The target was a CUB domain-containing protein from Ovalentaria.

Target sequence: LWLSINCNVVLTEAQGDFTSPCYPQKYPNSHTCKWTMQAPTGFIIQLSFLDFELEEAQDCMYDRVVVNTGSTESKFCGLTARGLTLNSTRNVMEVSFISDFSIQKKGFTVSFQHDLKQAVGMLL

Starting nanobody, numbered sequentially along the chain: QVQLVESGGGLVQAGGSLRLSCAASGFTGRIDSDYWYRQAPGKEREWVAAIYVSNGYTRYADSVKGRFTISRDNAKNTVYLQMNSLKPEDTAVYYCNVLIEVEPLIWGHYWGQGTQVTVSA

Computed backbone of the complex, before any changes:
């Protein structure tokens, strides 16, 4: 009997990178992983997809990456996140990767950094 | 913790039918999708069917299209595999796999222990 690998990683460094499993080789089937990027209070997280290729599907229902910025939750597959940059609204950003049973692709690589947020909301 | 209970396997003659069940419990989140896989002796695991909870969409491996039907009972968190017109090459251990959000924003694939299906000529 075999089991899926389900991973859950917390990243606290001021900048860094991570990849889908096995990148740049094809990612495994039936896999999940979550990266939680956590910054000090008063910072936000800027995240960039430096490379991205997942199985394309209607509504990304097969393989997908889900990014929670704190205010939005966005789902990506195919090539849609390649070159995209996202900012969190607060000091936490979460990225989840889910693969299903079939077509495997190269996956993705992410670069992230903490940015000191100097916003109008902080003056209140 | 997540528990998957499979049932419905057995011995059947070619041309016969069986219905497999897999009941999921032990979580407070939601199921995204359910899958059936099978593994014949000496072979790699292969995917058989999928159902996606949000829209009811189903997919099947070519080898079982038209003979197998995946379905689920949302109230019971139970997925089924109706297997008709069974062939000896369908002989395998059948496994359910369920993609579950076990805590907010934490998904996982969970596997049952398997149920044997044997189709005699």
């Amino acid at each position: 009997l075999w089991l899926s690998i389900n991973c859950n990683v917390v990243l606290t460094e001021a900048q860094g990178d991570f990849t889908s499993p096995c990148y740049p080789q094809k990612y495994p089937n039936s896999h999940t992983c979550k990266w939680t990027m956590q910054a000090p209070t008063g910072f936000i997280i800027q995240l960039s997809f430096l490379d991205f290729e997942l199985e394309e599907a209607q509504d990304c229902m097969y393989d997908r990456v889900v990014v929670n910025t704190g205010s939005t939750e966005s789902k990506f597959c195919g090539l849609t996140a390649r070159g995209l940059t996202l900012n969190s609204t607060r000091n936490v950003m979460e990225v989840s990767f889910i693969s299903d049973f079939s077509i495997q692709k190269k996956g993705f690589t992410v670069s992230f950094q903490h940015d000191l947020k100097q916003a109008v909301g902080m003056l209140l | 913790q997540v528990q998957l209970v499979e049932s419905g396997g057995g011995l059947v003659q070619a041309g016969g039918s069986l219905r497999l069940s897999c009941a999921a419990s032990g979580f407070t989140g939601r199921i995204d999708s359910d899958y059936w896989y099978r593994q014949a002796p000496g072979k790699e695991r292969e995917w058989v069917a999928a159902i996606y909870v949000s829209n009811g969409y189903t997919r099947y491996a070519d080898s079982v299209k038209g003979r197998f039907t995946i379905s689920r009972d949302n109230a019971k968190n139970t997925v089924y595999l109706q297997m008709n017109s069974l062939k000896p090459e369908d002989t395998a251990v059948y496994y359910c796999n369920v993609l579950i959000e076990v805590e907010p924003l934490i998904w996982g694939h969970y596997w049952g222990q398997g149920t044997q299906v044997t189709v005699s000529a």

All structures and effects on binding described here were computed rather than measured.

The first mutant, Tyr110Arg, was predicted to impair binding severely relative to the starting nanobody, which remained the reference. Tyr110, in CDR3, had only grazed target Asn6, and the mutant could not be placed reliably on the target. So marginal a contact did not explain the loss.

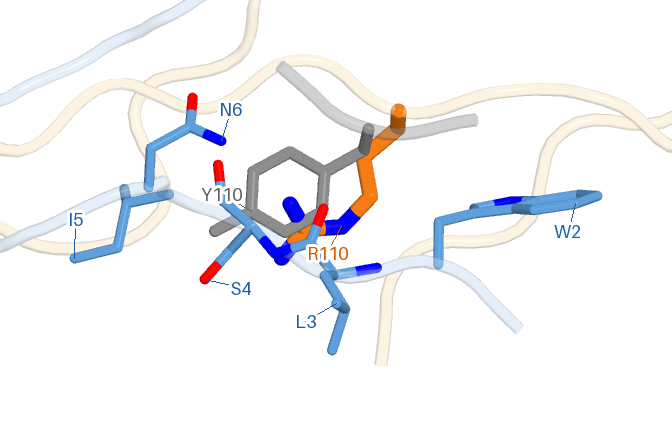
Tyr110Arg near target Ser4, Ile5 and Asn6, with the old side chain in gray, the new one in orange and target residues in blue. The close-ups each come from a single predicted structure, whose polar contacts are dashed; the discussion ignores those that don't recur across predictions.

Ala50Arg/Asn55Val, in CDR2, was predicted to diminish binding sharply and was discarded. Ala50 had rested against target Phe101, while Asn55 scarcely reached target Met61. No dependable binding mode emerged for the mutant. A long, charged arginine may have crowded Phe101, but the two substitutions were not separated.

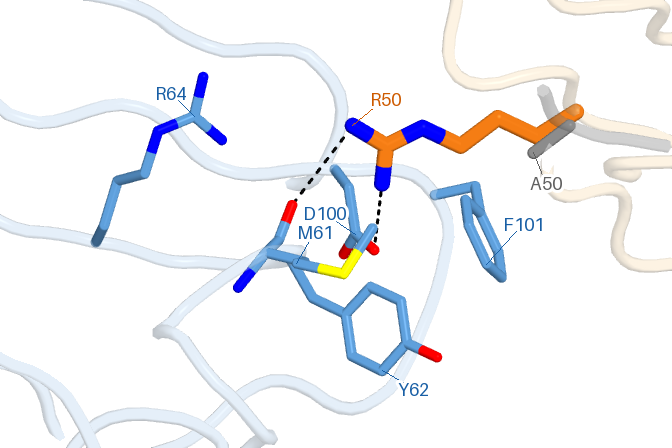
Ala50Arg with target Met61, Tyr62, Asp100 and Phe101.

With His109Tyr, the modelled interface improved, and this mutant became the reference. Both CDR3 side chains lay against target Ser30 and hydrogen-bonded to the backbone of target Ser99. Tyrosine, however, packed on target Thr32 instead of His31, and a main-chain hydrogen bond with target Ser4 replaced one to Asn6. Binder Arg59 also gained a salt bridge to target Asp100, although several other contacts with Asp100 and Phe101 lapsed. The larger ring may have seated the loop better.

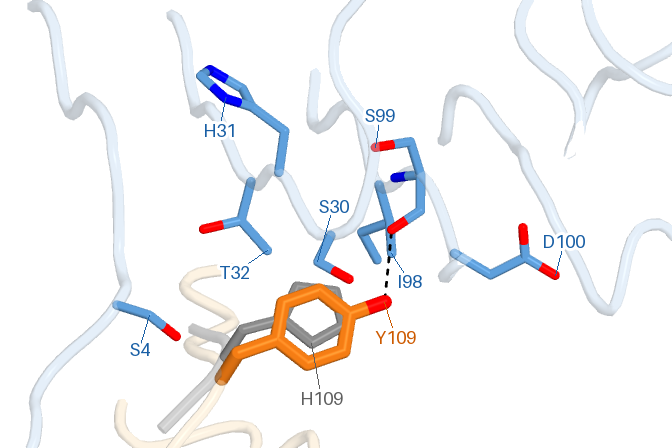
His109Tyr with target Ser4, Ser30, His31, Thr32 and Ser99.

Ala50Leu/Trp107Leu caused a large deterioration of the modelled interface and was not retained. Leu50 pressed more closely on target Phe101, while binder Arg59 lost both that ring and its salt bridge to target Asp100. In CDR3, Leu107 kept the backbone hydrogen bond to target Thr32 but packed only on target Ile98, whereas tryptophan had covered both. Either displacement of Arg59 or loss of the flat ring could have been responsible.

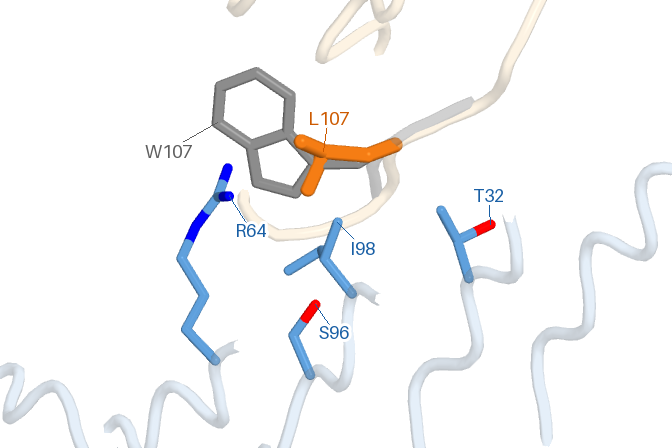
Trp107Leu with target Thr32, Arg64, Ser96 and Ile98.

Arg59Met, in CDR2, was predicted to diminish binding, leaving the reference unchanged. Methionine preserved the packing on target Tyr62 and Phe101 but could not form the salt bridge to target Asp100. This suggested that the arginine contributed through its charge as well as its long aliphatic stem.

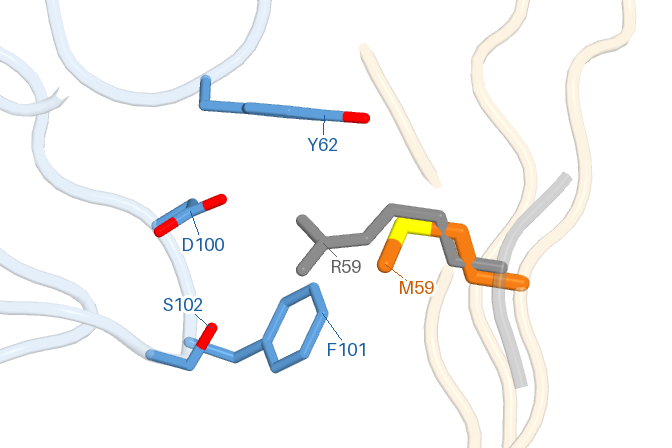
Arg59Met with target Tyr62, Asp100 and Phe101.

Tyr57Thr/Trp107Phe was predicted to boost binding, and both substitutions were carried forward. Each smaller side chain kept its predecessor's contacts: Thr57, in CDR2, with target Met61, and Phe107 with target Thr32 and Ile98. Nearby, binder Tyr52 regained packing on Met61 and a hydrogen bond to target Asp100, while binder Leu105 left target Asn68. The benefit may have been indirect and could not be assigned to either substitution.

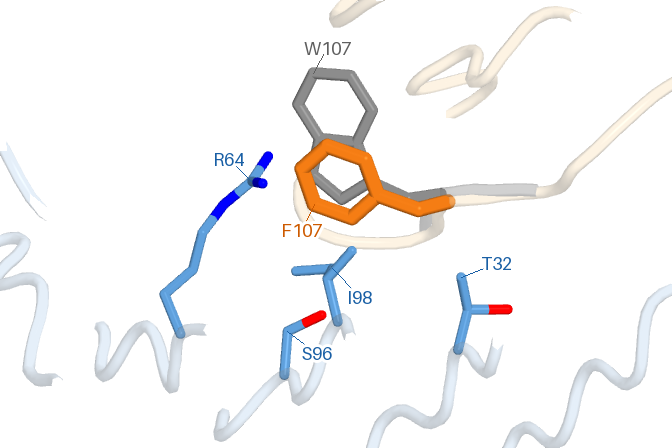
Trp107Phe with target Thr32, Ser96 and Ile98.

The modelled interface improved with Pro104Arg/Ile106Leu, which became the new reference. Arg104 retained proline's backbone hydrogen bond to target Lys34 and added a salt bridge to target Glu94. Ile106 had packed on Lys34 alone, whereas leucine, which branches farther from the backbone, also reached target Ile5 and Asn8. Binder Tyr110 settled against target Ser4 as well. Both CDR3 substitutions plausibly contributed.

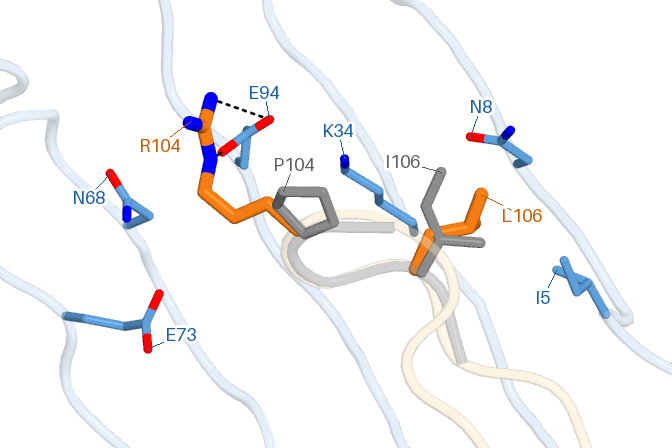
Pro104Arg and Ile106Leu with target Ile5, Asn8, Lys34 and Glu94.

Asp32Trp/Phe107Ser was predicted to impair binding and was dropped. In CDR1, Trp32 exchanged a salt bridge with target Arg64 for packing on target Arg64, Lys75 and Ile98. Ser107 kept its backbone hydrogen bond to target Thr32 but no longer packed on it. New contacts, including a salt bridge from binder Arg30 to target Glu73, apparently did not compensate.

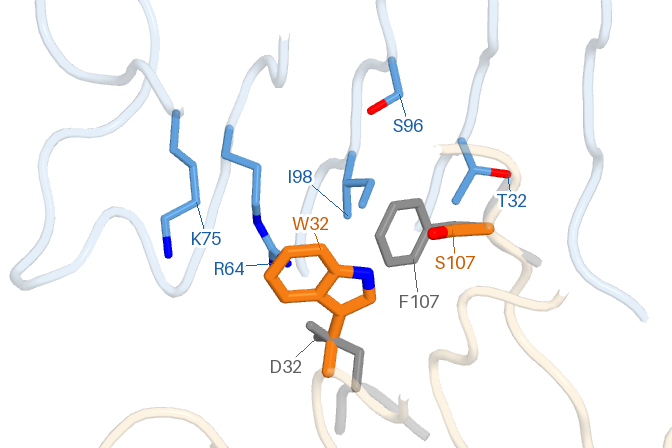
Asp32Trp and Phe107Ser with target Thr32, Arg64, Lys75 and Ile98.

Thr57Phe left predicted binding essentially unchanged, so the reference kept threonine. Phenylalanine packed on target Met61, as threonine and tyrosine had, suggesting that this contact did not depend on a particular side-chain size.

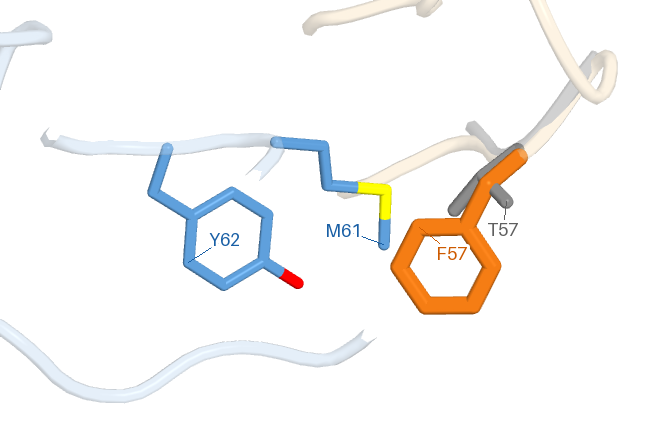
Thr57Phe with target Met61 and Tyr62.

For Tyr52Met/Arg104Ser, the modelled interface deteriorated, and neither substitution was kept. Met52, in CDR2, still touched target Met61 but lost the tyrosine's packing on target Tyr62. Ser104 held the backbone hydrogen bond to target Lys34, but offered target Glu94 only a neutral hydrogen bond in place of a salt bridge. Either loss could have accounted for the result.

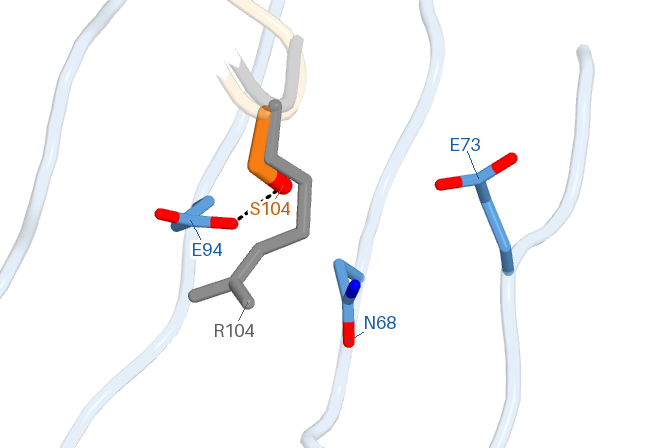
Arg104Ser with target Asn68, Glu73 and Glu94.

The reversion Phe107Trp had no appreciable effect on predicted binding, and phenylalanine stayed. Both rings packed on target Thr32 and Ile98, with the same backbone hydrogen bond to Thr32. With both positions 57 and 107 now appearing tolerant of a larger ring, the earlier gain from Tyr57Thr/Trp107Phe remained unexplained.

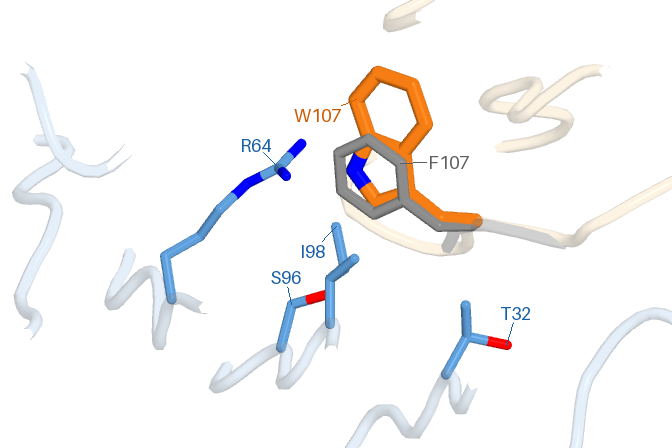
Phe107Trp with target Thr32, Ser96 and Ile98.

Leu106Ile/Phe107Ile was predicted to diminish binding greatly and was set aside. Ile106 lost target Ile5 and Asn8 and only brushed Lys34, while Ile107 packed on target Ile98 but not Thr32. Binder Arg104 also lost its backbone hydrogen bond, and binder Leu105 its packing on target Glu94 and Ser96. Adjacent beta-branched residues may have distorted this stretch of CDR3.

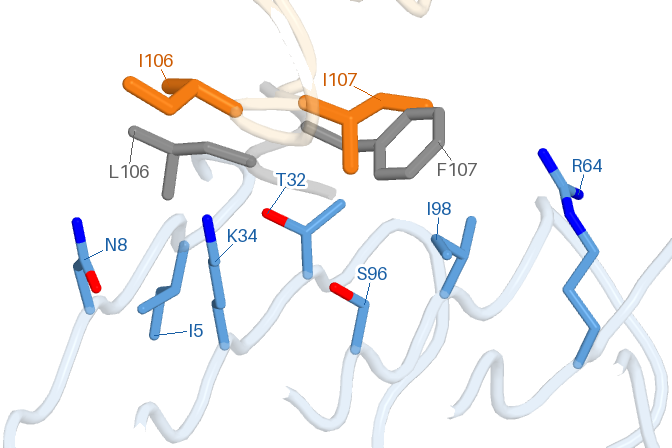
Leu106Ile and Phe107Ile with target Ile5, Asn8, Thr32, Lys34 and Ile98.

Phe107His was predicted to impair binding, and the reference stood. Histidine reproduced the contacts with target Thr32 and Ile98, but binder Leu105 lost its packing and backbone hydrogen bond with target Ser96. A smaller, more polar ring probably suited this partly hydrophobic surface less well than phenylalanine or tryptophan.

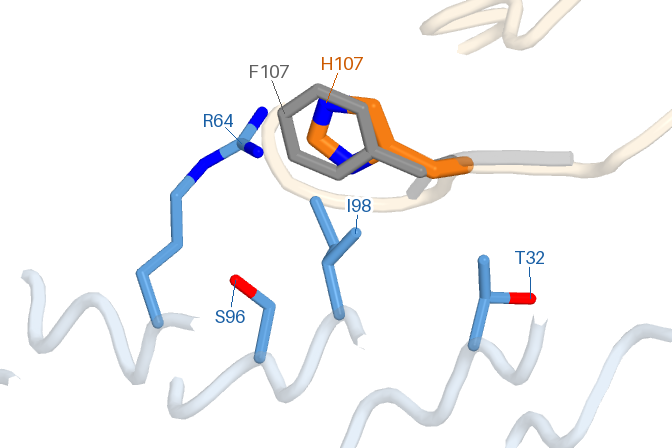
Phe107His with target Thr32, Ser96 and Ile98.

The modelled interface deteriorated substantially with Ala50Glu/Leu99Phe, which was not adopted. Glu50 packed on target Phe101 but brought a negative charge close to target Asp100. In CDR3, Phe99 extended the leucine's contact with target Ile98 to Thr32, while binder Phe107 lost its backbone hydrogen bond to Thr32. Charge repulsion and crowding were both possible causes.

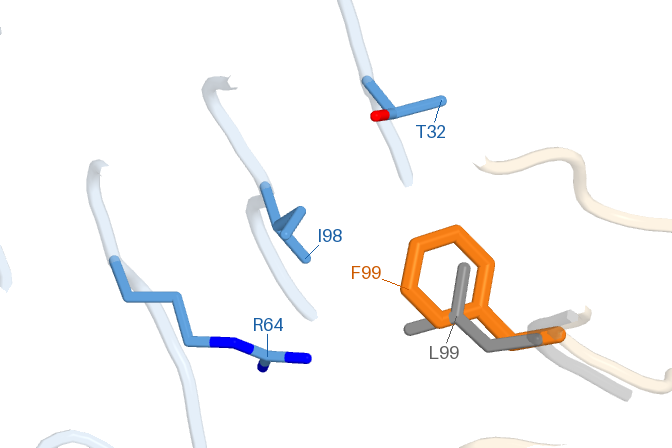
Leu99Phe with target Thr32, Arg64 and Ile98.

Asp32Gln/Leu106Gln was predicted to diminish binding and did not replace the reference. Neutral Gln32 gave up the salt bridge to target Arg64 and hardly touched it. Gln106 hydrogen-bonded to target Asn8 but lost the leucine's packing on target Ile5, Asn8 and Lys34. The salt bridge from binder Arg59 to target Asp100 also disappeared. The new contacts seemed a poor exchange for charge pairing and nonpolar packing.

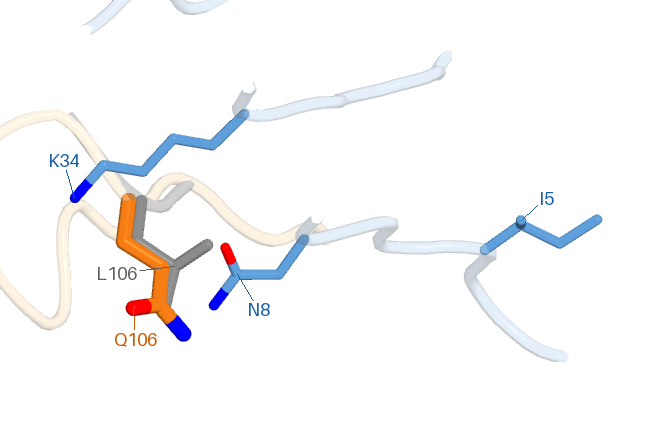
Leu106Gln with target Ile5, Asn8 and Lys34.

Val102Tyr/Tyr109Thr, both in CDR3, was predicted to impair binding strongly and was discarded. Val102 had lain just within reach of target Ile5, and Tyr102 found no stable partner. Thr109 still packed on target Ser30 and Thr32 but lost the hydrogen bond to the backbone of target Ser99, presumably being too short. The main-chain pairing with target Ser4 and the salt bridge from binder Arg59 were lost too. The effects of the two substitutions were not separated.

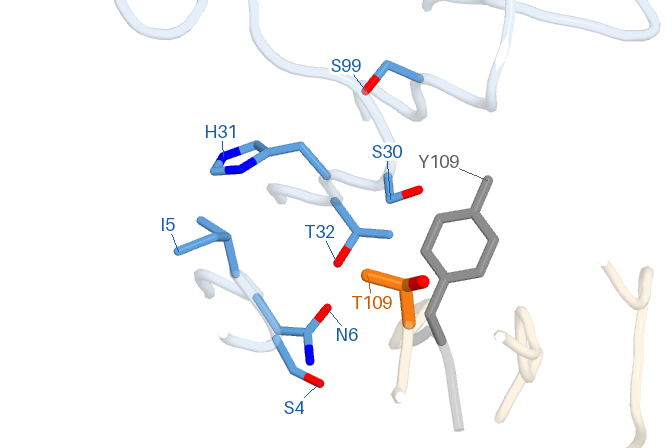
Tyr109Thr with target Ser4, Ser30, Thr32 and Ser99.

The best design overall carried Tyr57Thr/Pro104Arg/Ile106Leu/Trp107Phe/His109Tyr. Its interface was modelled with confidence, and it was predicted to bind far better than the starting nanobody.

Final sequence: QVQLVESGGGLVQAGGSLRLSCAASGFTGRIDSDYWYRQAPGKEREWVAAIYVSNGTTRYADSVKGRFTISRDNAKNTVYLQMNSLKPEDTAVYYCNVLIEVERLLFGYYWGQGTQVTVSA

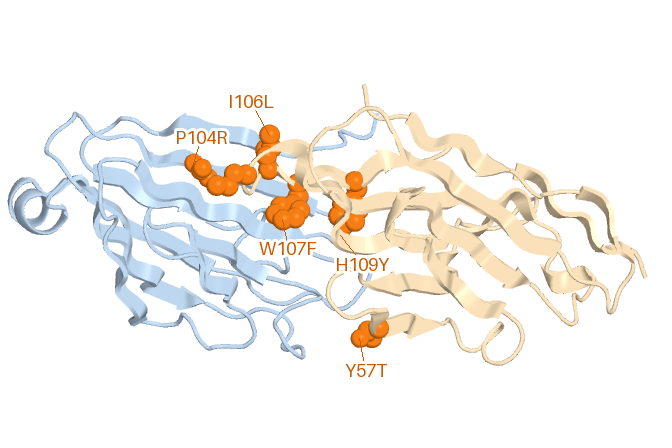
The final complex, with the target in pale blue, the binder in pale orange and side chains differing from the start as orange spheres.

Overall, the predictions favored a binder whose CDR3 formed backbone hydrogen bonds with target Ser4, Thr32, Lys34 and Ser96. Within that loop, they favored tyrosine at 109 to reach target Ser99, and phenylalanine or tryptophan at 107 to cover target Thr32 and Ile98. Leucines at 99, 105 and 106 supplied nonpolar packing, the last against target Ile5, Asn8 and Lys34. A second patch, target Met61, Tyr62 and Phe101, was covered by binder Tyr35, Trp47, Tyr52 and the stem of Arg59, with latitude at position 57. The favored charges complemented the target: binder Asp32 opposite Arg64, Arg59 opposite Asp100 and Arg104 opposite Glu94, although only Arg59 was tested alone.

The predictions argued against Tyr110Arg, against removing those charges, and against small, aliphatic or polar residues at binder position 107. They also disfavored enlarging binder Ala50, although every mutant that did so carried a second substitution.